Minibinder variants against a cyclophilin TM1367-like domain-containing protein from Nitrososphaerota

Target sequence: MPLIIEISNKGVIECEIIRHLSPITTTIILRGLPLKDRIHRLGENLIYVETGLTIGAEKQRSRFKRGEMAYLTSNGSVCIFINDSAPISAMNPIGVVKSNLQLAESAQTGAVMILRHIN

Starting binder sequence: MLSAEDRLVLAMAVHKVSEDAATPEEFDRLIDAEIERLIAAERRGLAPGRASRRALREYVRRLLARQ

Co-folded model of the target and the binder:
């Protein structure tokens, strides 16, 4: 399922939600779009948005590569990995970035991020 | 000893609150609210094995001391 991440005044990041990775999680997230927040960063490893959703563990992995997307159940965040991670936390895998991930790396503090359907 | 997940979500909380808080008193209030949110997630089964409130607060102090 293709989605975009729109970063104010910067452009769009193309994403693909892969339902079979986490069927329940991906369904709930897709129904909850659009998701809008200021860009949150954790160092050089990931960016994230808090969704306000309540979703339990599903097919979790603890290792993710640059461009992978996952949902962290304990604080309700959709995370996008901008560097490969060491094992950090079990998360529900939900998809991948397809293009333009570098826009997230270069976005300034306070930039608004919108995860939304293409149409 | 905090789990990898507890360390992650506390680092996320500290980072977020540091961006939002204008004063040390506001930081303390906001970080305590974040910790209560994390504890509530454990009670709801979303974060099994989460450390106690006291342990989470102590780790926050350690994160701040490293800055």
């Amino acid at each position: 399922m293709p989605l975009i991440i729109e970063i104010s005044n910067k452009g769009v990041i193309e994403c693909e939600i892969i339902r079979h990775l986490s069927p329940i999680t991906t369904t709930i997230i897709l129904r909850g779009l659009p998701l809008k927040d200021r860009i949150h960063r954790l160092g050089e490893n990931l960016i994230y948005v808090e969704t306000g959703l309540t979703i339990g563990a599903e097919k979790q992995r603890s290792r993710f590569k640059r461009g992978e997307m996952a949902y962290l159940t304990s604080n309700g965040s959709v995370c996008i990995f901008i560097n490969d991670s060491a094992p950090i936390s079990a998360m529900n895998p939900i998809g991948v970035v397809k293009s333009n991930l570098q826009l997230a790396e270069s976005a300034q503090t306070g930039a608004v991020m919108i995860l939304r359907h293409i149409n | 000893m905090l789990s990898a997940e507890d360390r992650l979500v506390l680092a996320m909380a500290v980072h977020k609150v540091s961006e939002d808080a204008a004063t040390p008193e506001e930081f303390d209030r906001l970080i305590d609210a974040e910790i209560e949110r994390l504890i509530a997630a454990e009670r709801r089964g979303l974060a099994p094995g989460r450390a106690s409130r006291r342990a989470l607060r102590e780790y926050v102090r350690r994160l701040l001391a490293r800055q």

All structures and outcomes here are computed predictions, not laboratory measurements.

1. What do E5K and E19Q do to the starting design, our first working design? Binder Glu5 hydrogen-bonds to target Ser74 and rests against Ser89, while binder Glu19 forms a salt bridge with target Arg38. Predicted affinity falls. The variant cannot be placed reliably, so its contacts are unknown, but lysine cannot accept hydrogen bonds from serines, and glutamine has no charge to offer Arg38.

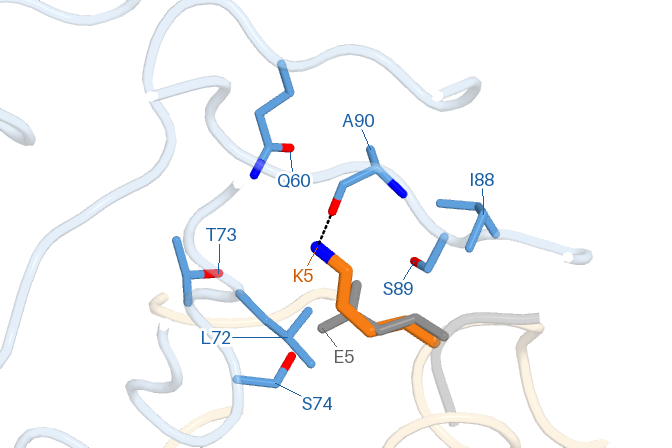
E5K near target Ser74 and Ser89, with the old side chain gray, the new one orange and target residues blue. These views use one predicted model apiece and draw its polar contacts as dashes; some don't hold up in repeat predictions, and the text doesn't count them.

2. How does a variant with M12Q and K16W fare? In the binder's first helix, Met12 lies against target Tyr48, Leu72 and Asn75, with a backbone hydrogen bond to Tyr48, and Lys16 touches target His40 and pairs with Glu50. The modelled interaction gets much weaker. No dependable pose emerges; a polar amide among hydrophobic neighbors and a lost salt bridge could both contribute.

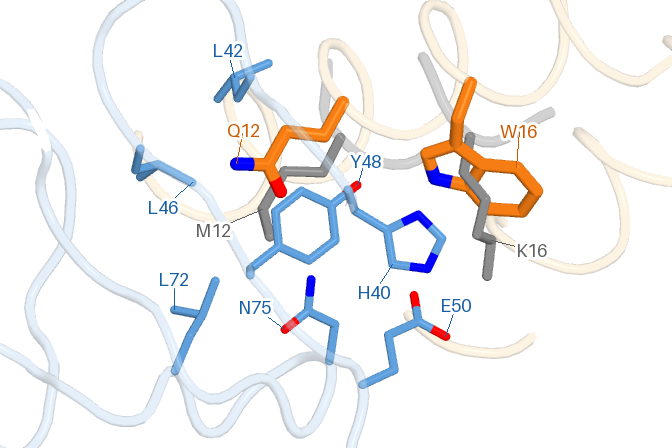
M12Q and K16W, overlaid on the earlier pose, with target His40, Tyr48, Glu50 and Leu72.

3. What happens with E5R and L46R? Binder Glu5 bonds to target Ser74, and Leu46, in a binder loop, leans on target Thr54 and makes a backbone hydrogen bond with Thr73. This pair lowers predicted affinity. The new contacts are uncertain, but arginine may suit neither the serine hydroxyls nor the spot where leucine fits.

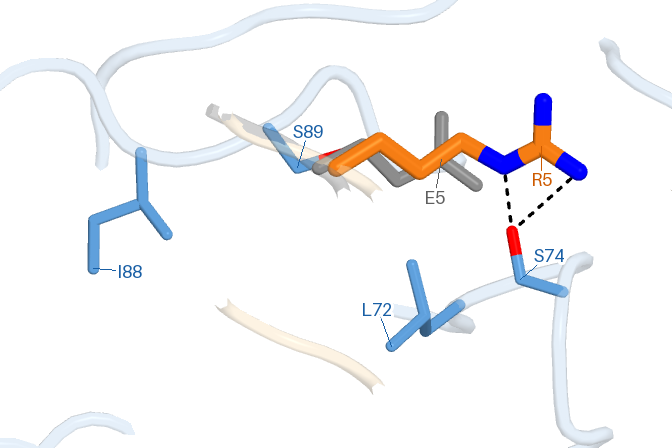
E5R with target Leu72, Ser74, Ile88 and Ser89.

4. Where do R37Q and A47Q lead? Arg37, on the binder's second helix, forms a salt bridge with target Glu50, and binder Ala47 only grazes target Ser74. The modelled interaction weakens. With no trustworthy pose, one possible cause is the loss of a positive charge where binder Glu34 already sits close to the like-charged Glu50.

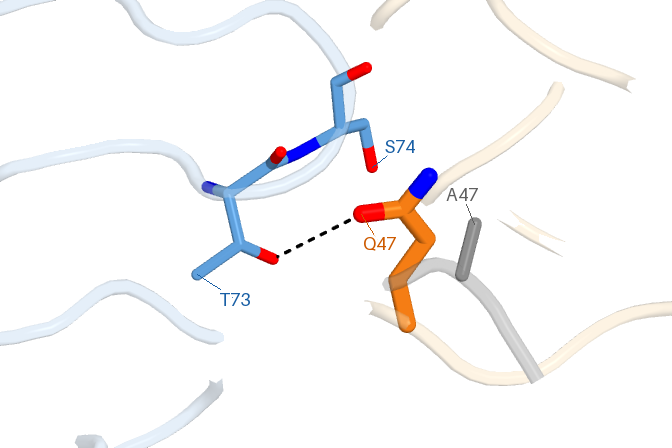
A47Q beside target Thr73 and Ser74.

5. What is the effect of H15P with A47S? Binder His15 rests on target Arg41 and hydrogen-bonds to its backbone, while binder Ala47 lies at the edge of target Ser74. Predicted affinity drops, and the binder's placement is unresolved. Proline lacks the backbone NH that a helix needs, so it may distort the first helix.

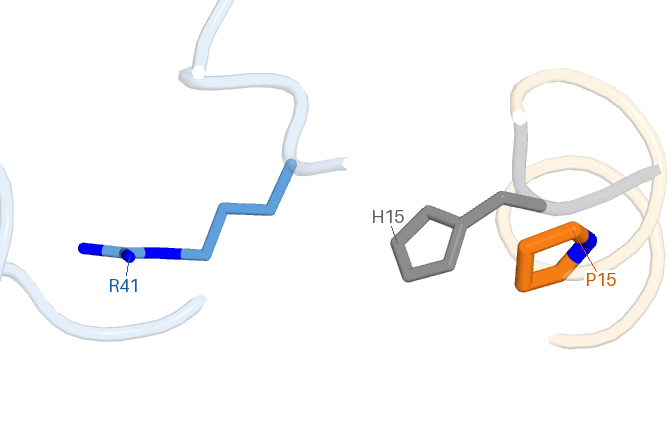
H15P, overlaid on the earlier pose, next to target Arg41.

6. How do L46F and R50K compare with the working design? In the binder loop, Leu46 contacts target Thr54 and Thr73, and Arg50 hydrogen-bonds to target Ser74. The variant has a weaker modelled interaction and no settled pose. Although the replacements preserve hydrophobicity and charge, a rigid ring may fit less well than leucine, and lysine has a shorter reach than arginine.

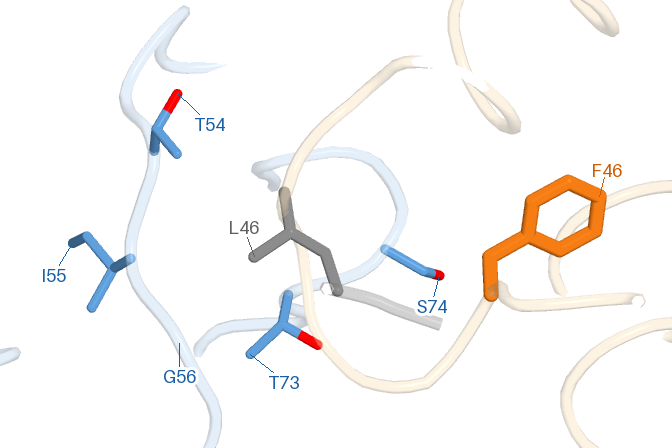
L46F, overlaid on the earlier pose, near target Thr54, Ile55, Gly56 and Thr73.

7. What follows from A11F and H15W? Binder Ala11 just brushes target Leu42, and His15, one turn along the helix, bonds to the backbone of target Arg41. Predicted affinity falls sharply. Neither ring can be located with confidence, though two bulky aromatics might crowd this stretch of the target.

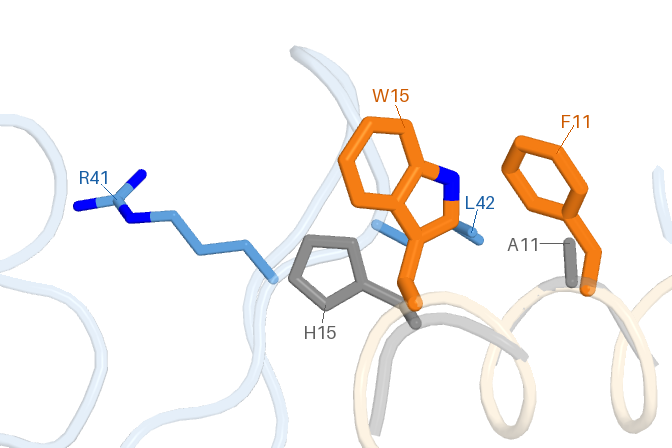
A11F and H15W with target Arg41 and Leu42.

8. What comes of E5V and K16M? Binder Glu5 hydrogen-bonds to target Ser74, and binder Lys16 pairs with target Glu50 beside His40. The modelled interaction becomes far weaker. The pose is in doubt, but neither hydrocarbon-rich side chain can reproduce those polar links, which is a plausible cause.

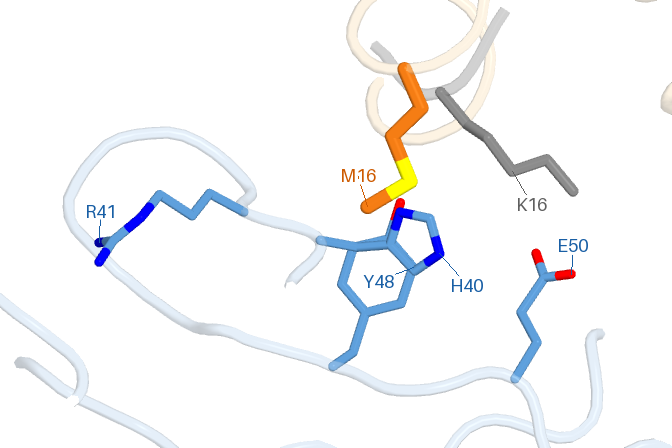
K16M, overlaid on the earlier pose, with target His40, Tyr48 and Glu50.

9. How does the binder respond to R44Y and L46F? Both of the original residues meet target Thr54, Arg44 through a hydrogen bond and Leu46 through close packing. Predicted affinity goes down, with no clear binding geometry. Both variants containing Phe46 fare worse, suggesting a poor fit for the ring, though each carries a second replacement.

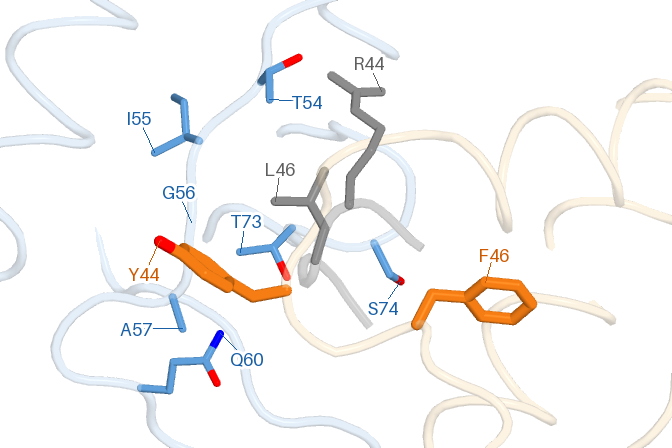
R44Y and L46F, overlaid on the earlier pose, around target Thr54, Gly56 and Thr73.

10. What do L8E and R37H bring? Binder Leu8 nestles against target Leu72 and Ile88, and binder Arg37 pairs with target Glu50. The result is a much weaker modelled interaction. Its contacts cannot be read reliably, but burying a carboxylate against hydrophobic residues is usually costly, and the mostly neutral histidine is a poor substitute in a salt bridge.

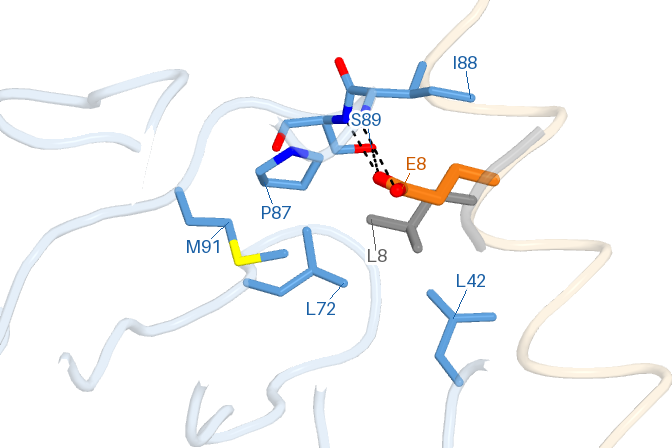
L8E near target Leu72, Ile88 and Met91.

11. What about K16N together with A47N? Binder Lys16 reaches target His40 and Glu50, while binder Ala47 makes only glancing contact with target Ser74. Predicted affinity declines. The variant's position is uncertain, but short, neutral asparagine cannot keep the Glu50 salt bridge, a loss shared by tryptophan and methionine at position 16.

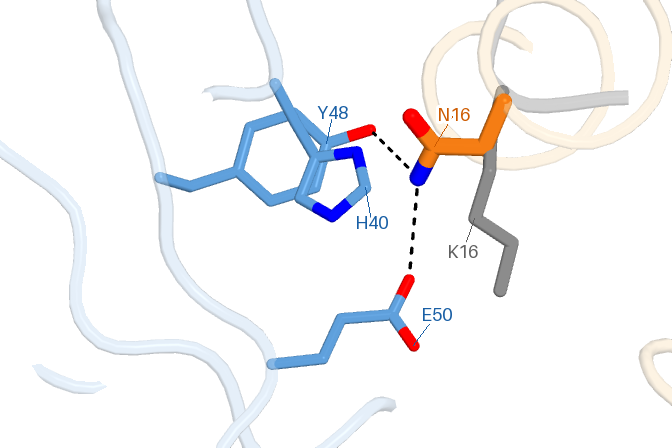
K16N with target His40, Tyr48 and Glu50.

12. How do E19G and R44V turn out? Binder Glu19 forms a salt bridge with target Arg38, and binder Arg44 hydrogen-bonds to target Thr54. The modelled interaction weakens greatly, leaving no credible pose. Valine cannot make the side-chain hydrogen bond, and flexible glycine may loosen the first helix.

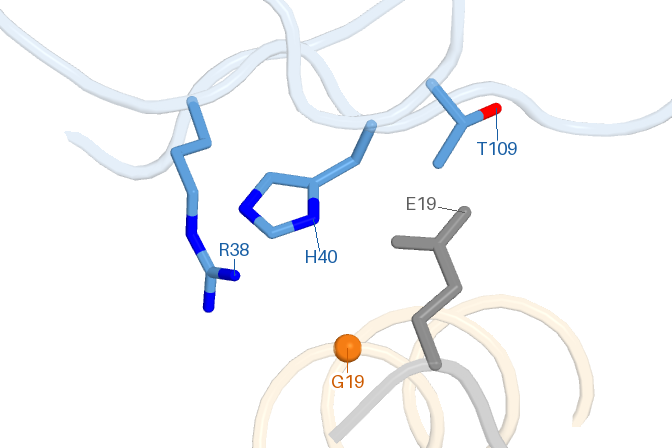
E19G near target Arg38, His40 and Thr109.

13. What results from E5F and D20W? Binder Glu5 meets target Ser74 and Ser89, and binder Asp20 pairs with target Arg38. There is a large fall in predicted affinity. The new contacts are unknown, but phenylalanine, like the earlier replacements at position 5, cannot accept a hydrogen bond from either serine.

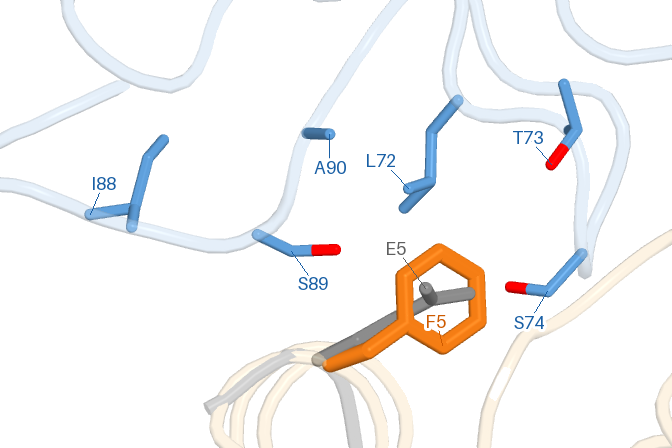
E5F with target Leu72, Ser74 and Ser89.

14. What changes with H15E and E42I? Binder His15 contacts target Arg41 and its backbone, whereas binder Glu42, on the second helix, has no lasting target contact. Predicted affinity rises, and this variant becomes the working design. Glu15 lies against target Leu42 and hydrogen-bonds to the backbone of Gly43, while Ile42 makes no steady contact. Binder Met12 now also touches target Leu42, and binder Glu5 adds contact with Ser74 and a hydrogen bond to Ser89, although binder Arg50 loses its bond to Ser74. Glu15 may seat the helix better by accepting a backbone NH, but an indirect effect of Ile42 cannot be excluded.

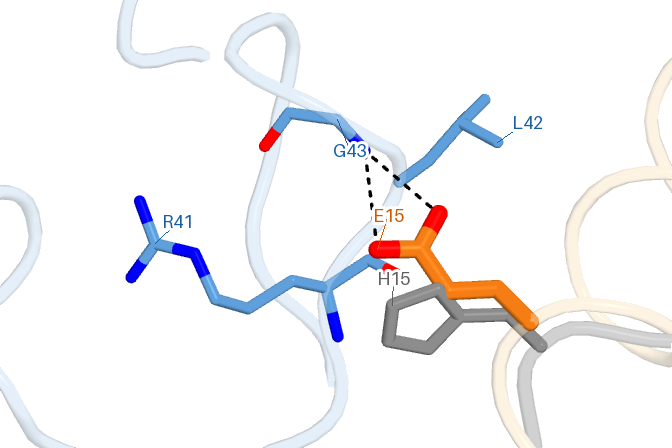
H15E with target Arg41, Leu42 and Gly43.

15. What happens when E19S and D20L are added? In the working design, binder Glu19 rests on target Thr109 and binder Asp20 has no stable partner, so neither now pairs with target Arg38. The modelled interaction gets stronger, and both replacements are kept. Ser19 still touches Thr109, and Leu20 has no consistent contact. These contacts do not explain the gain, though leucine generally favors a helix more than aspartate does.

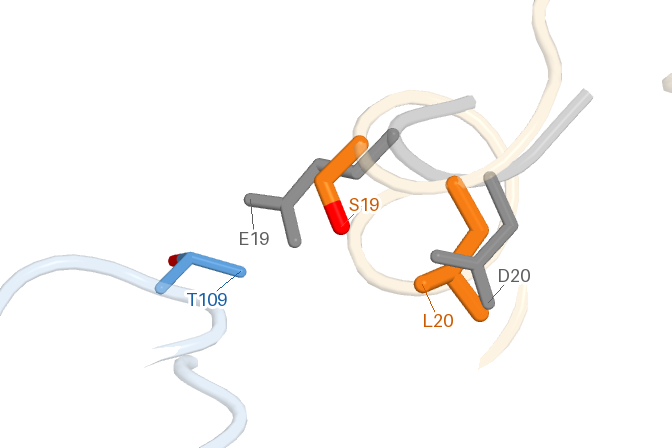
E19S and D20L near target Thr109.

16. What is the outcome of E5D and A11M? Binder Glu5 now lies against target Leu72, Ser74 and Ser89 and hydrogen-bonds to both serines, while binder Ala11 skims target Leu42. Predicted affinity rises greatly, and the variant becomes the working design. Asp5 keeps both hydrogen bonds but packs only against Ser89, and Met11 still scarcely reaches Leu42. Binder Leu8 gains contact with target Ser89, and binder Ser19 leaves target Thr109. The shorter acid may hold the same bonds with less flexibility, but the two replacements' contributions cannot be separated.

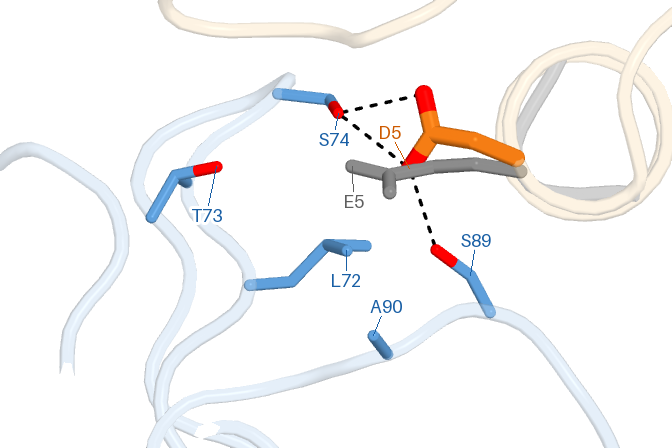
E5D with target Leu72, Ser74 and Ser89.

The best design carries E5D, A11M, H15E, E19S, D20L and E42I. Its interface is confidently modelled, and its predicted affinity is far above that of the start.

Final binder sequence: MLSADDRLVLMMAVEKVSSLAATPEEFDRLIDAEIERLIAAIRRGLAPGRASRRALREYVRRLLARQ

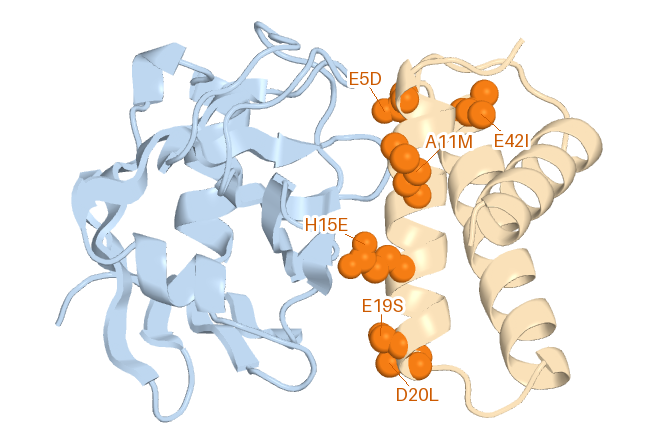
The final complex, with the target pale blue, the binder pale orange and side chains that differ from the start as orange spheres.

Because every variant changes two residues, the preferences at single positions are inferences. Along the binder's first helix, the predictions favor an acid at position 5, with aspartate in the best design, to bond with target Ser74 and Ser89. They favor hydrophobic Leu8 against target Leu72, Met12 against target Leu42, Tyr48 and Leu72, and Glu15 reaching the backbone of target Gly43.

Target Glu50 appears to want positive partners, supplied by binder Lys16 and Arg37. Near the binder loop, the predictions favor keeping Arg44 and Leu46 against target Thr54, and a small Ala47 beside target Ser74. Binder Met11, Ser19, Leu20 and Ile42 belong to the best design but make little or no steady contact.

The predictions argue against basic or hydrophobic residues at binder position 5, a charge at 8, a polar amide at 12, and removing the positive charge at 16 or 37. They also disfavor proline or glycine in the first helix, and aromatic replacements at the interface positions where they are tried.